The binder covers a surface built from a short helical stretch and several neighbouring loops, where two tryptophans and other nonpolar side chains lie among charged residues. This surface belongs to a GXWXG domain-containing protein from the fungal group leotiomyceta, and the sequence shown may be just one domain of it.

Target sequence: MSSASEKYLALTQTKGKISPQTASDLFDQLPPIKPSQLLGSWIGGFVNTGHPTGPTLEEIQWVGKEFYSVDDVDPVIVSQDGQRASWGQWGRATLREMVYRGVLSTVMIYDDRPVFDHFRYVDENLVAGIMEGKAVEGGDFHFYLRR

Starting minibinder, 94 residues: DEEEEIEEVERLLEEGAVVLEALPGGLGRLRIAEADPYSMDELIFRVARNRVRSSDDGPVEVKDPEEQREIVREAFERHPRRARRFLREYRRRR

Predicted structure:
């Protein structure tokens, strides 16, 4: 595990508020990830930067994403009656590769919104993410996926 | 003043400037009616008194003023800072 990977893992375990700058500086040190590495089921979490999306994800009981194929992603899986269920209100998504912050890596593009989730590799069981776009209020939203 | 903010949201709902919806899973949503359909300027919150008539197929608009009042008050009780932010963002965009 690289030093950047160790620091990012520690970031995901921090309970206090973290500055967006700290989160983005660590994200920038992580290597790219290919779309095929994201396929399957992932458990979600987010970095506590005070972004307004955090409370929304808590209220809906967001628990992760499901990547069925490169062209079929369900980005918002919630806990409903103790079961993973599609939330659906933000639609489905598609994976592509895109240069973001100087690195060519996987991006998840919401099918019906100008919203982009950019991913970087932390380890086999942890992926770092930034949700950004003109529809995202409050700046970049830092999240992660684990399995 | 929280009561004044609640009354303002009620007026915006009456005017149709803001929409209140029941979502599946016991959730409510306040959104700006004429916002860009891509906007994520919304307030999503858990509702203790969820609408039983909503289906799992999608959002159902809450149009009854009495029901609107109850749900809006719950949003301010549970999430006063988020509810106030929603109202401020509405005003800023106008």
């Amino acid at each position: 595990m690289s030093s950047a990977s160790e620091k990012y893992l520690a970031l995901t375990q921090t309970k206090g508020k973290i500055s967006p700058q700290t989160a983005s500086d660590l994200f920038d040190q992580l290597p790219p990830i290919k779309p095929s590495q994201l396929l399957g089921s992932w458990i979600g979490g987010f970095v506590n930067t005070g972004h307004p999306t955090g409370p929304t994800l808590e209220e809906i009981q967001w628990v992760g994403k499901e990547f069925y194929s490169v062209d079929d992603v369900d980005p918002v899986i919630v806990s409903q009656d103790g079961q993973r269920a599609s939330w659906g209100q933000w639609g489905r998504a598609t994976l592509r590769e895109m240069v973001y912050r100087g690195v060519l890596s996987t991006v998840m593009i919401y099918d019906d919104r100008p919203v982009f989730d950019h991913f970087r590799y932390v380890d086999e069981n942890l992926v770092a993410g930034i949700m950004e776009g003109k529809a995202v209020e409050g700046g970049d939203f830092h999240f992660y996926l684990r399995r | 003043d929280e009561e004044e903010e609640i009354e303002e949201v009620e007026r915006l709902l009456e005017e149709g400037a803001v929409v209140l919806e029941a979502l599946p899973g016991g959730l409510g949503r306040l959104r700006i009616a004429e916002a860009d359909p891509y906007s994520m300027d919304e307030l999503i919150f858990r509702v203790a008194r969820n609408r039983v008539r909503s289906s799992d197929d999608g959002p159902v608009e809450v149009k009854d003023p009495e029901e609107q009042r109850e749900i809006v008050r719950e949003a301010f009780e549970r999430h006063p800072r988020r509810a106030r932010r929603f109202l401020r963002e509405y005003r800023r965009r106008r």

At the start, the binder's strands place Leu27 against target Ile60 and Ile44 against target Thr56 and Trp87. A binder loop running from Tyr38 to Glu42 meets the target's loops, while the binder's third helix reaches target Pro55, Thr56 and Glu137. All structures and binding effects here come from computation, not experiment. Every substitution is in the binder, and each variant is compared with the baseline, the best design up to that point.

## Variant 1

Glu34Asp/Glu89Arg is predicted to stabilize the complex. In the binder's third helix, Glu89 puts a negative charge near target Glu137, whereas Arg89 rests against that residue and forms a salt bridge. Binder Arg85 also pairs with it, as Arg93 lets go. Position 34 has no lasting target contact in either form, so turning repulsion into attraction at 89 is the likelier explanation, though it is not tested alone. Both substitutions enter the baseline.

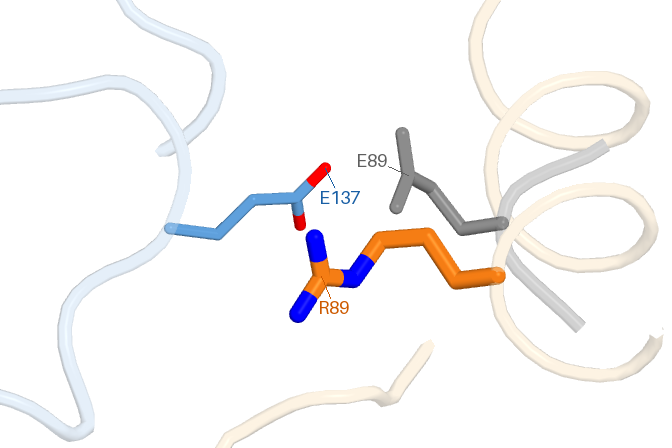
Glu89Arg beside target Glu137, with the old side chain in gray, the new one in orange and the target in blue. The close-ups each come from a single predicted structure, whose polar contacts are dashed; the text counts only contacts that most of the models share.

## Variant 2

Leu27Pro/Arg46Leu/Arg85Glu is predicted to destabilize the complex severely, leaving no reliable placement for the binder. In the baseline, Leu27 touches target Ile60, Arg46 hydrogen-bonds with target Glu59, and Arg85 pairs with target Glu137. Proline may distort the second strand, leucine cannot make side-chain hydrogen bonds, and glutamate would face a like charge. Any of these could contribute, and none is kept.

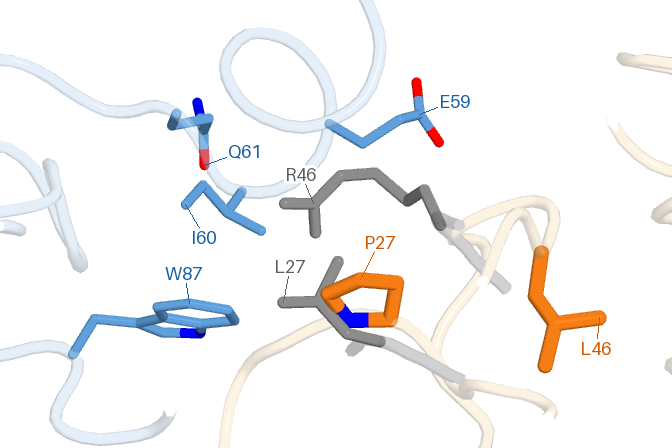
Arg46Leu and Leu27Pro overlaid on the baseline pose, with target Glu59, Ile60, Gln61 and Trp87.

## Variant 3

For Arg29Leu/Arg82Leu, the prediction is strong destabilization, with the binding mode left uncertain. Binder Arg29, on the second strand, only grazes target Gln89. Binder Arg82 lies against target Pro55 and hydrogen-bonds to target Thr56. Leucine cannot supply that bond, which plausibly matters, although the two substitutions cannot be separated.

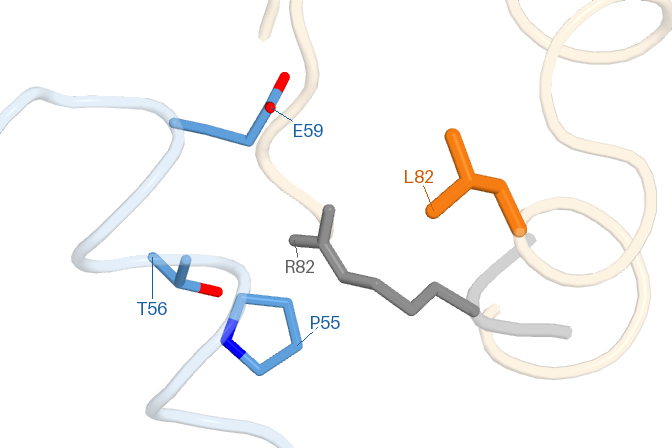
Arg82Leu overlaid on the baseline pose, near target Pro55, Thr56 and Glu59.

## Variant 4

Glu42Met/Arg82Ala is expected to destabilize the complex greatly, and no dependable bound arrangement emerges. Methionine removes the binder loop carboxylate that hydrogen-bonds to target Trp90, while alanine is too short to replace Arg82 against the target's helix. Weakening two separate parts of the interface may be more than the binder tolerates.

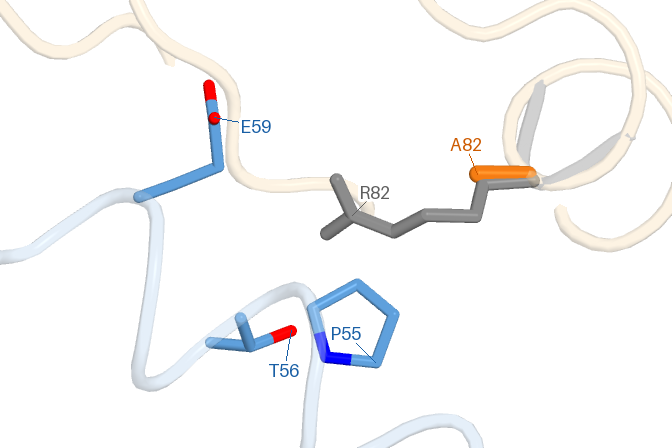
Arg82Ala placed on the baseline pose, with target Pro55, Thr56 and Glu59.

## Variant 5

With Ser39Val/Arg78Asn, the complex is predicted to be destabilized. Val39 only brushes target Arg113 and Ala135, and its binder neighbour Tyr38 loses both its packing and its backbone hydrogen bond with target Arg113. A branched valine may shift the loop's preferred shape. In the second helix, Asn78 also gives up the arginine's faint contact with target Glu59. The baseline stands.

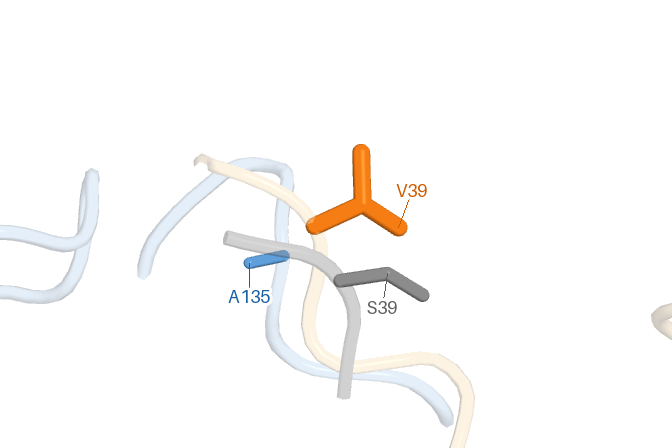
Ser39Val next to target Ala135.

## Variant 6

Gly25Asn/Ile71Val/Arg89Glu is predicted to destabilize the complex. Asn25, in a loop, gains a contact with target Gln80, and position 71 stays out of the interface. Glu89 trades the salt bridge to target Glu137 for the original pairing of like charges, and binder Tyr38 loses its backbone hydrogen bond to target Arg113. Read alongside variant 1, this suggests that positive charge suits position 89, so the baseline keeps its arginine.

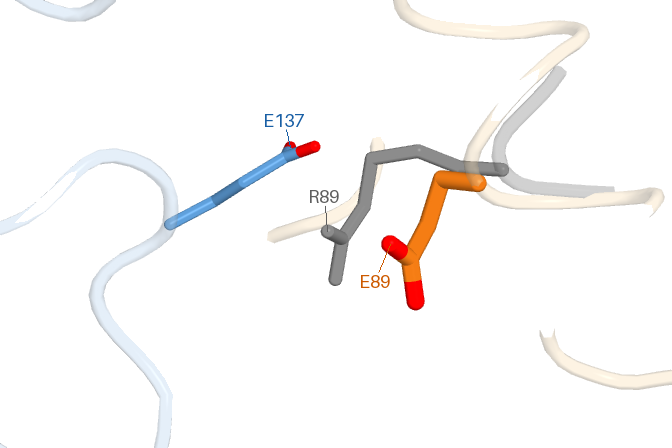
Arg89Glu beside target Glu137.

## Variant 7

Destabilization is the predicted effect of Asp41Asn/Ile44Val. Asn41 removes a negative charge near target Glu137, which sounds helpful, but it makes no lasting contact, and binder Arg85 loses its salt bridge to that glutamate. On the third strand, Val44 still touches target Thr56 but no longer reaches target Trp87. Valine is one carbon smaller than isoleucine, and the lost contacts may outweigh any relief of repulsion.

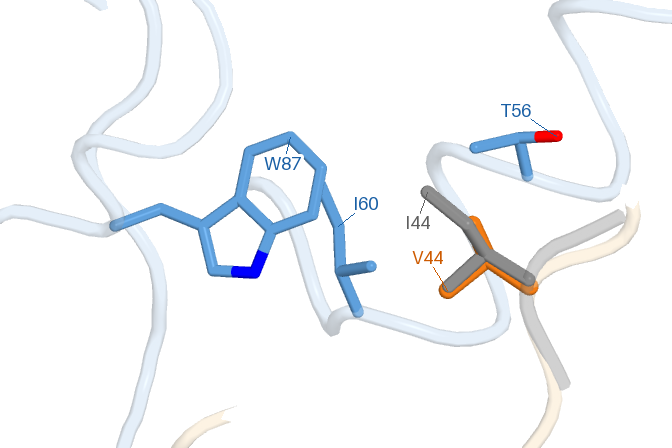
Ile44Val among target Thr56, Ile60 and Trp87.

## Variant 8

Arg29Val/Glu42Asp/Arg46Glu is computed to destabilize the complex sharply, and the binder cannot be placed with confidence. Asp42 keeps its charge but may fall short of target Trp90. Glu46 puts an acid where arginine bonds with target Glu59, inviting repulsion, and Val29 replaces a residue that only skims target Gln89. Their individual shares are unknown.

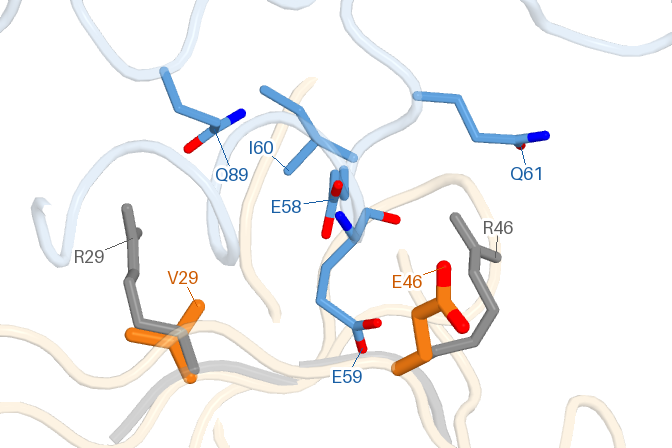
Arg46Glu and Arg29Val overlaid on the baseline pose, with target Glu58 through Gln61 and Gln89.

## Variant 9

Tyr38Glu/Arg82Ala brings a large predicted destabilization, with no trustworthy bound structure. In the baseline, Tyr38 lies against target Arg113, Pro114 and Lys134. Glutamate might seem a match for those basic residues, but it lacks the broad packing face of an aromatic ring. Since Arg82 is removed as well, the cost of changing the tyrosine remains unclear.

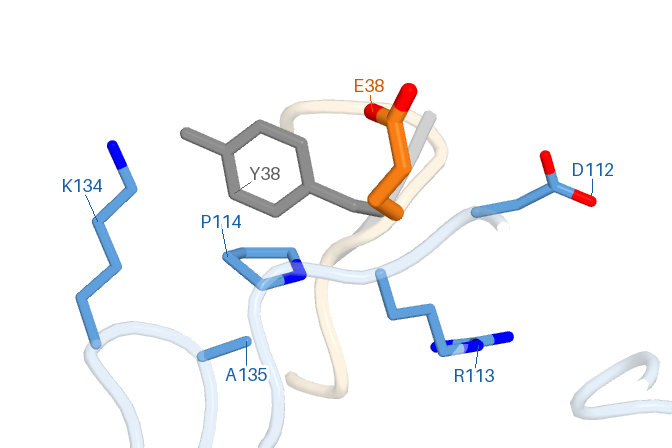
Tyr38Glu with target Asp112, Arg113, Pro114, Lys134 and Ala135.

## Variant 10

Arg29Glu/Ile44Lys/Arg82Lys is predicted to destabilize the complex heavily, leaving the binder's position unresolved. Lys44 would bring a charge into the largely nonpolar contact with target Thr56 and Trp87. Lys82 stays positive but may not reproduce arginine's reach and hydrogen-bond geometry, and Glu29 reverses a charge near target Gln89. All three are dropped.

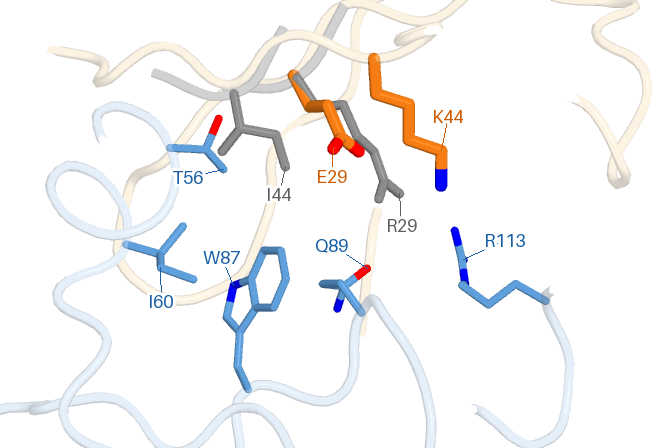
Ile44Lys and Arg29Glu set on the baseline pose, with target Thr56, Ile60, Trp87, Gln89 and Arg113.

## Variant 11

Ala17Glu/Ile32Phe/Ala48Glu is predicted to stabilize the complex strongly. Positions 17 and 48 lie in loops and 32 on the second strand, and none holds a target contact before or after. The differences appear elsewhere. Binder Leu27 now reaches target Trp87, binder Met40 exchanges packing on target Ala135 for a backbone-to-backbone hydrogen bond, and binder Asp41 touches target Glu137. Binder Arg85 loses its packing on that glutamate but keeps the salt bridge.

Direct contacts of the new side chains do not explain the gain, though they may adjust how the fold presents its binding face. All three join the baseline.

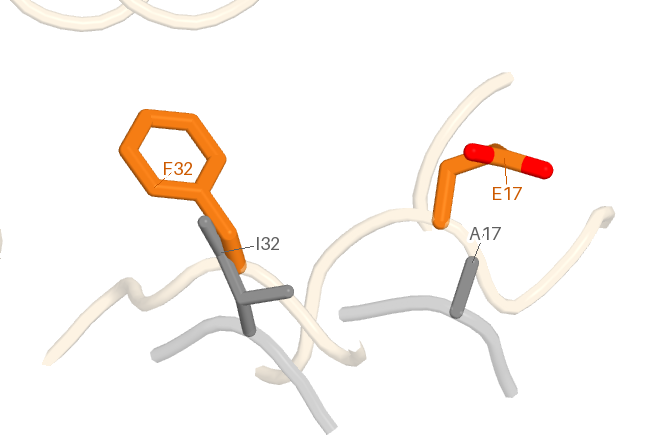
Ala17Glu and Ile32Phe, with no target residue near enough to draw.

## Variant 12

Against the new baseline, Glu42Phe/Arg46Leu is predicted to destabilize the complex greatly, and no credible docking remains. Phenylalanine could in principle stack on target Trp90, but it cannot replace the glutamate's hydrogen bond. Leucine likewise cannot make arginine's side-chain bond to the backbone of target Glu59. Nonpolar bulk seems a poor substitute at one or both sites.

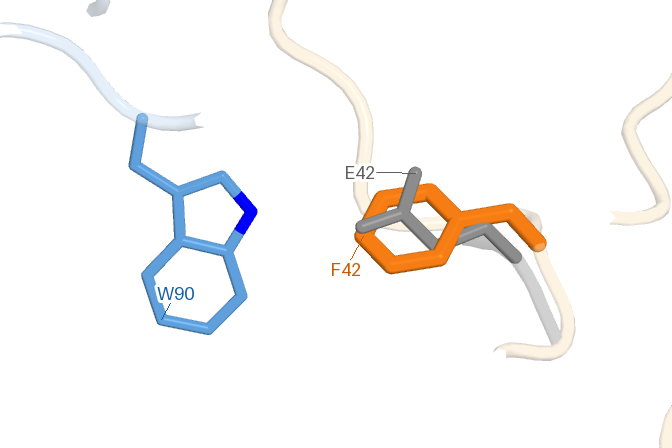
Glu42Phe overlaid on the baseline pose, beside target Trp90.

## Variant 13

The pair Arg78Lys/Arg85Val is expected to destabilize the complex. In the current baseline, Arg78 forms a salt bridge with target Glu59 and Arg85 with target Glu137. Neither replacement stays in contact, even though lysine keeps the charge, so arginine's reach may matter. The contact of binder Leu27 with target Trp87 and the backbone bond from binder Met40 to target Ala135 disappear too.

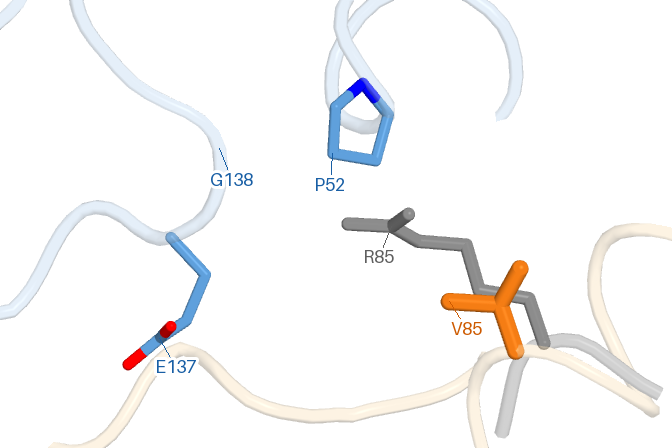
Arg85Val near target Pro52, Glu137 and Gly138.

## Variant 14

A large destabilization is predicted for Met40Trp/Phe45Arg, with no well-defined binding mode. The baseline's flexible Met40 fits against target Trp90 and Met131, where a rigid indole may be too bulky. Binder Phe45 hardly meets target Glu59, but arginine there could disturb the third strand's packing within the binder. Neither is carried forward.

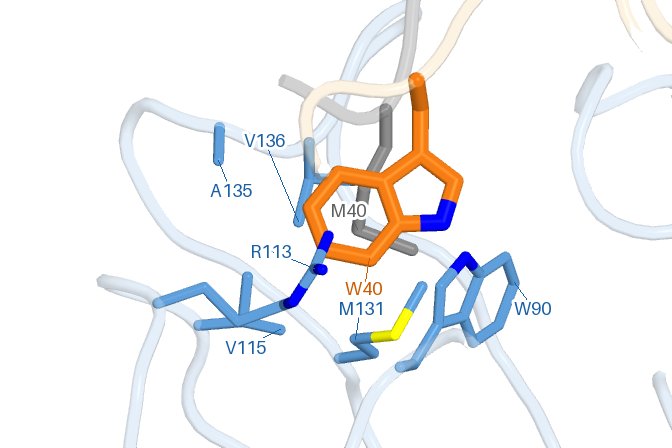
Met40Trp placed on the baseline pose, among target Trp90, Arg113, Val115, Met131, Ala135 and Val136.

## Variant 15

Leu27Tyr/Asp41Glu/Arg46Ala is predicted to destabilize the complex severely. Tyr27 still touches target Ile60 and adds a hydrogen bond to its backbone, but loses target Trp87. Glu41 remains against target Glu137. Ala46 keeps the main-chain bond to target Glu59 while losing the one made by the arginine side chain. Binder Arg78 also loses its salt bridge to target Glu59, and binder Arg82 its hydrogen bond to target Thr56, suggesting a looser hold along the target's helix.

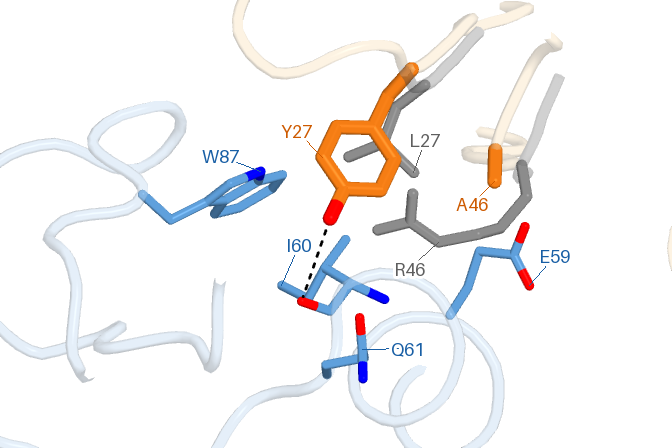
Leu27Tyr and Arg46Ala with target Glu59, Ile60, Gln61 and Trp87.

## What the predictions favor

The best design is variant 11, which carries Ala17Glu/Ile32Phe/Glu34Asp/Ala48Glu/Glu89Arg and is predicted to form a much more stable complex than the starting binder, with a confidently modelled interface.

Final sequence: DEEEEIEEVERLLEEGEVVLEALPGGLGRLRFADADPYSMDELIFRVERNRVRSSDDGPVEVKDPEEQREIVREAFERHPRRARRFLRRYRRRR

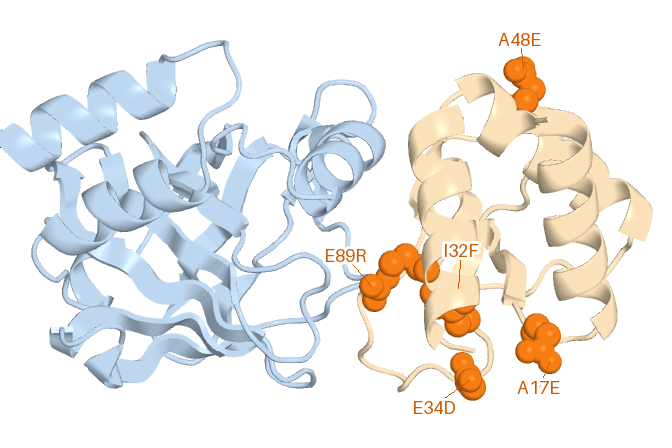
The final complex, with the target in pale blue, the binder in pale orange and side chains that differ from the start as orange spheres.

The predictions favor medium-sized nonpolar side chains against the target's tryptophans: binder Leu27 and Ile44 on target Trp87, and binder Met40 on target Trp90 and Met131. Beside these, binder Tyr38 offers an aromatic face to the target loop around Arg113, and binder Glu42 accepts a hydrogen bond from target Trp90.

Around this patch, they favor arginine. Binder Arg46 and Arg78 engage target Glu59, binder Arg82 meets target Pro55 and Thr56, and binder Arg85 and Arg89 pair with target Glu137. Outside the contact surface, binder Glu17, Phe32 and Glu48 are favored as a set.

Because substitutions always come in groups, each single-position preference is an inference. Taken together, the predictions argue against placing acids at binder positions 46, 85 or 89, replacing the interface arginines even with lysine, changing Glu42, shortening or charging Ile44, and putting large rings at 27 or 40.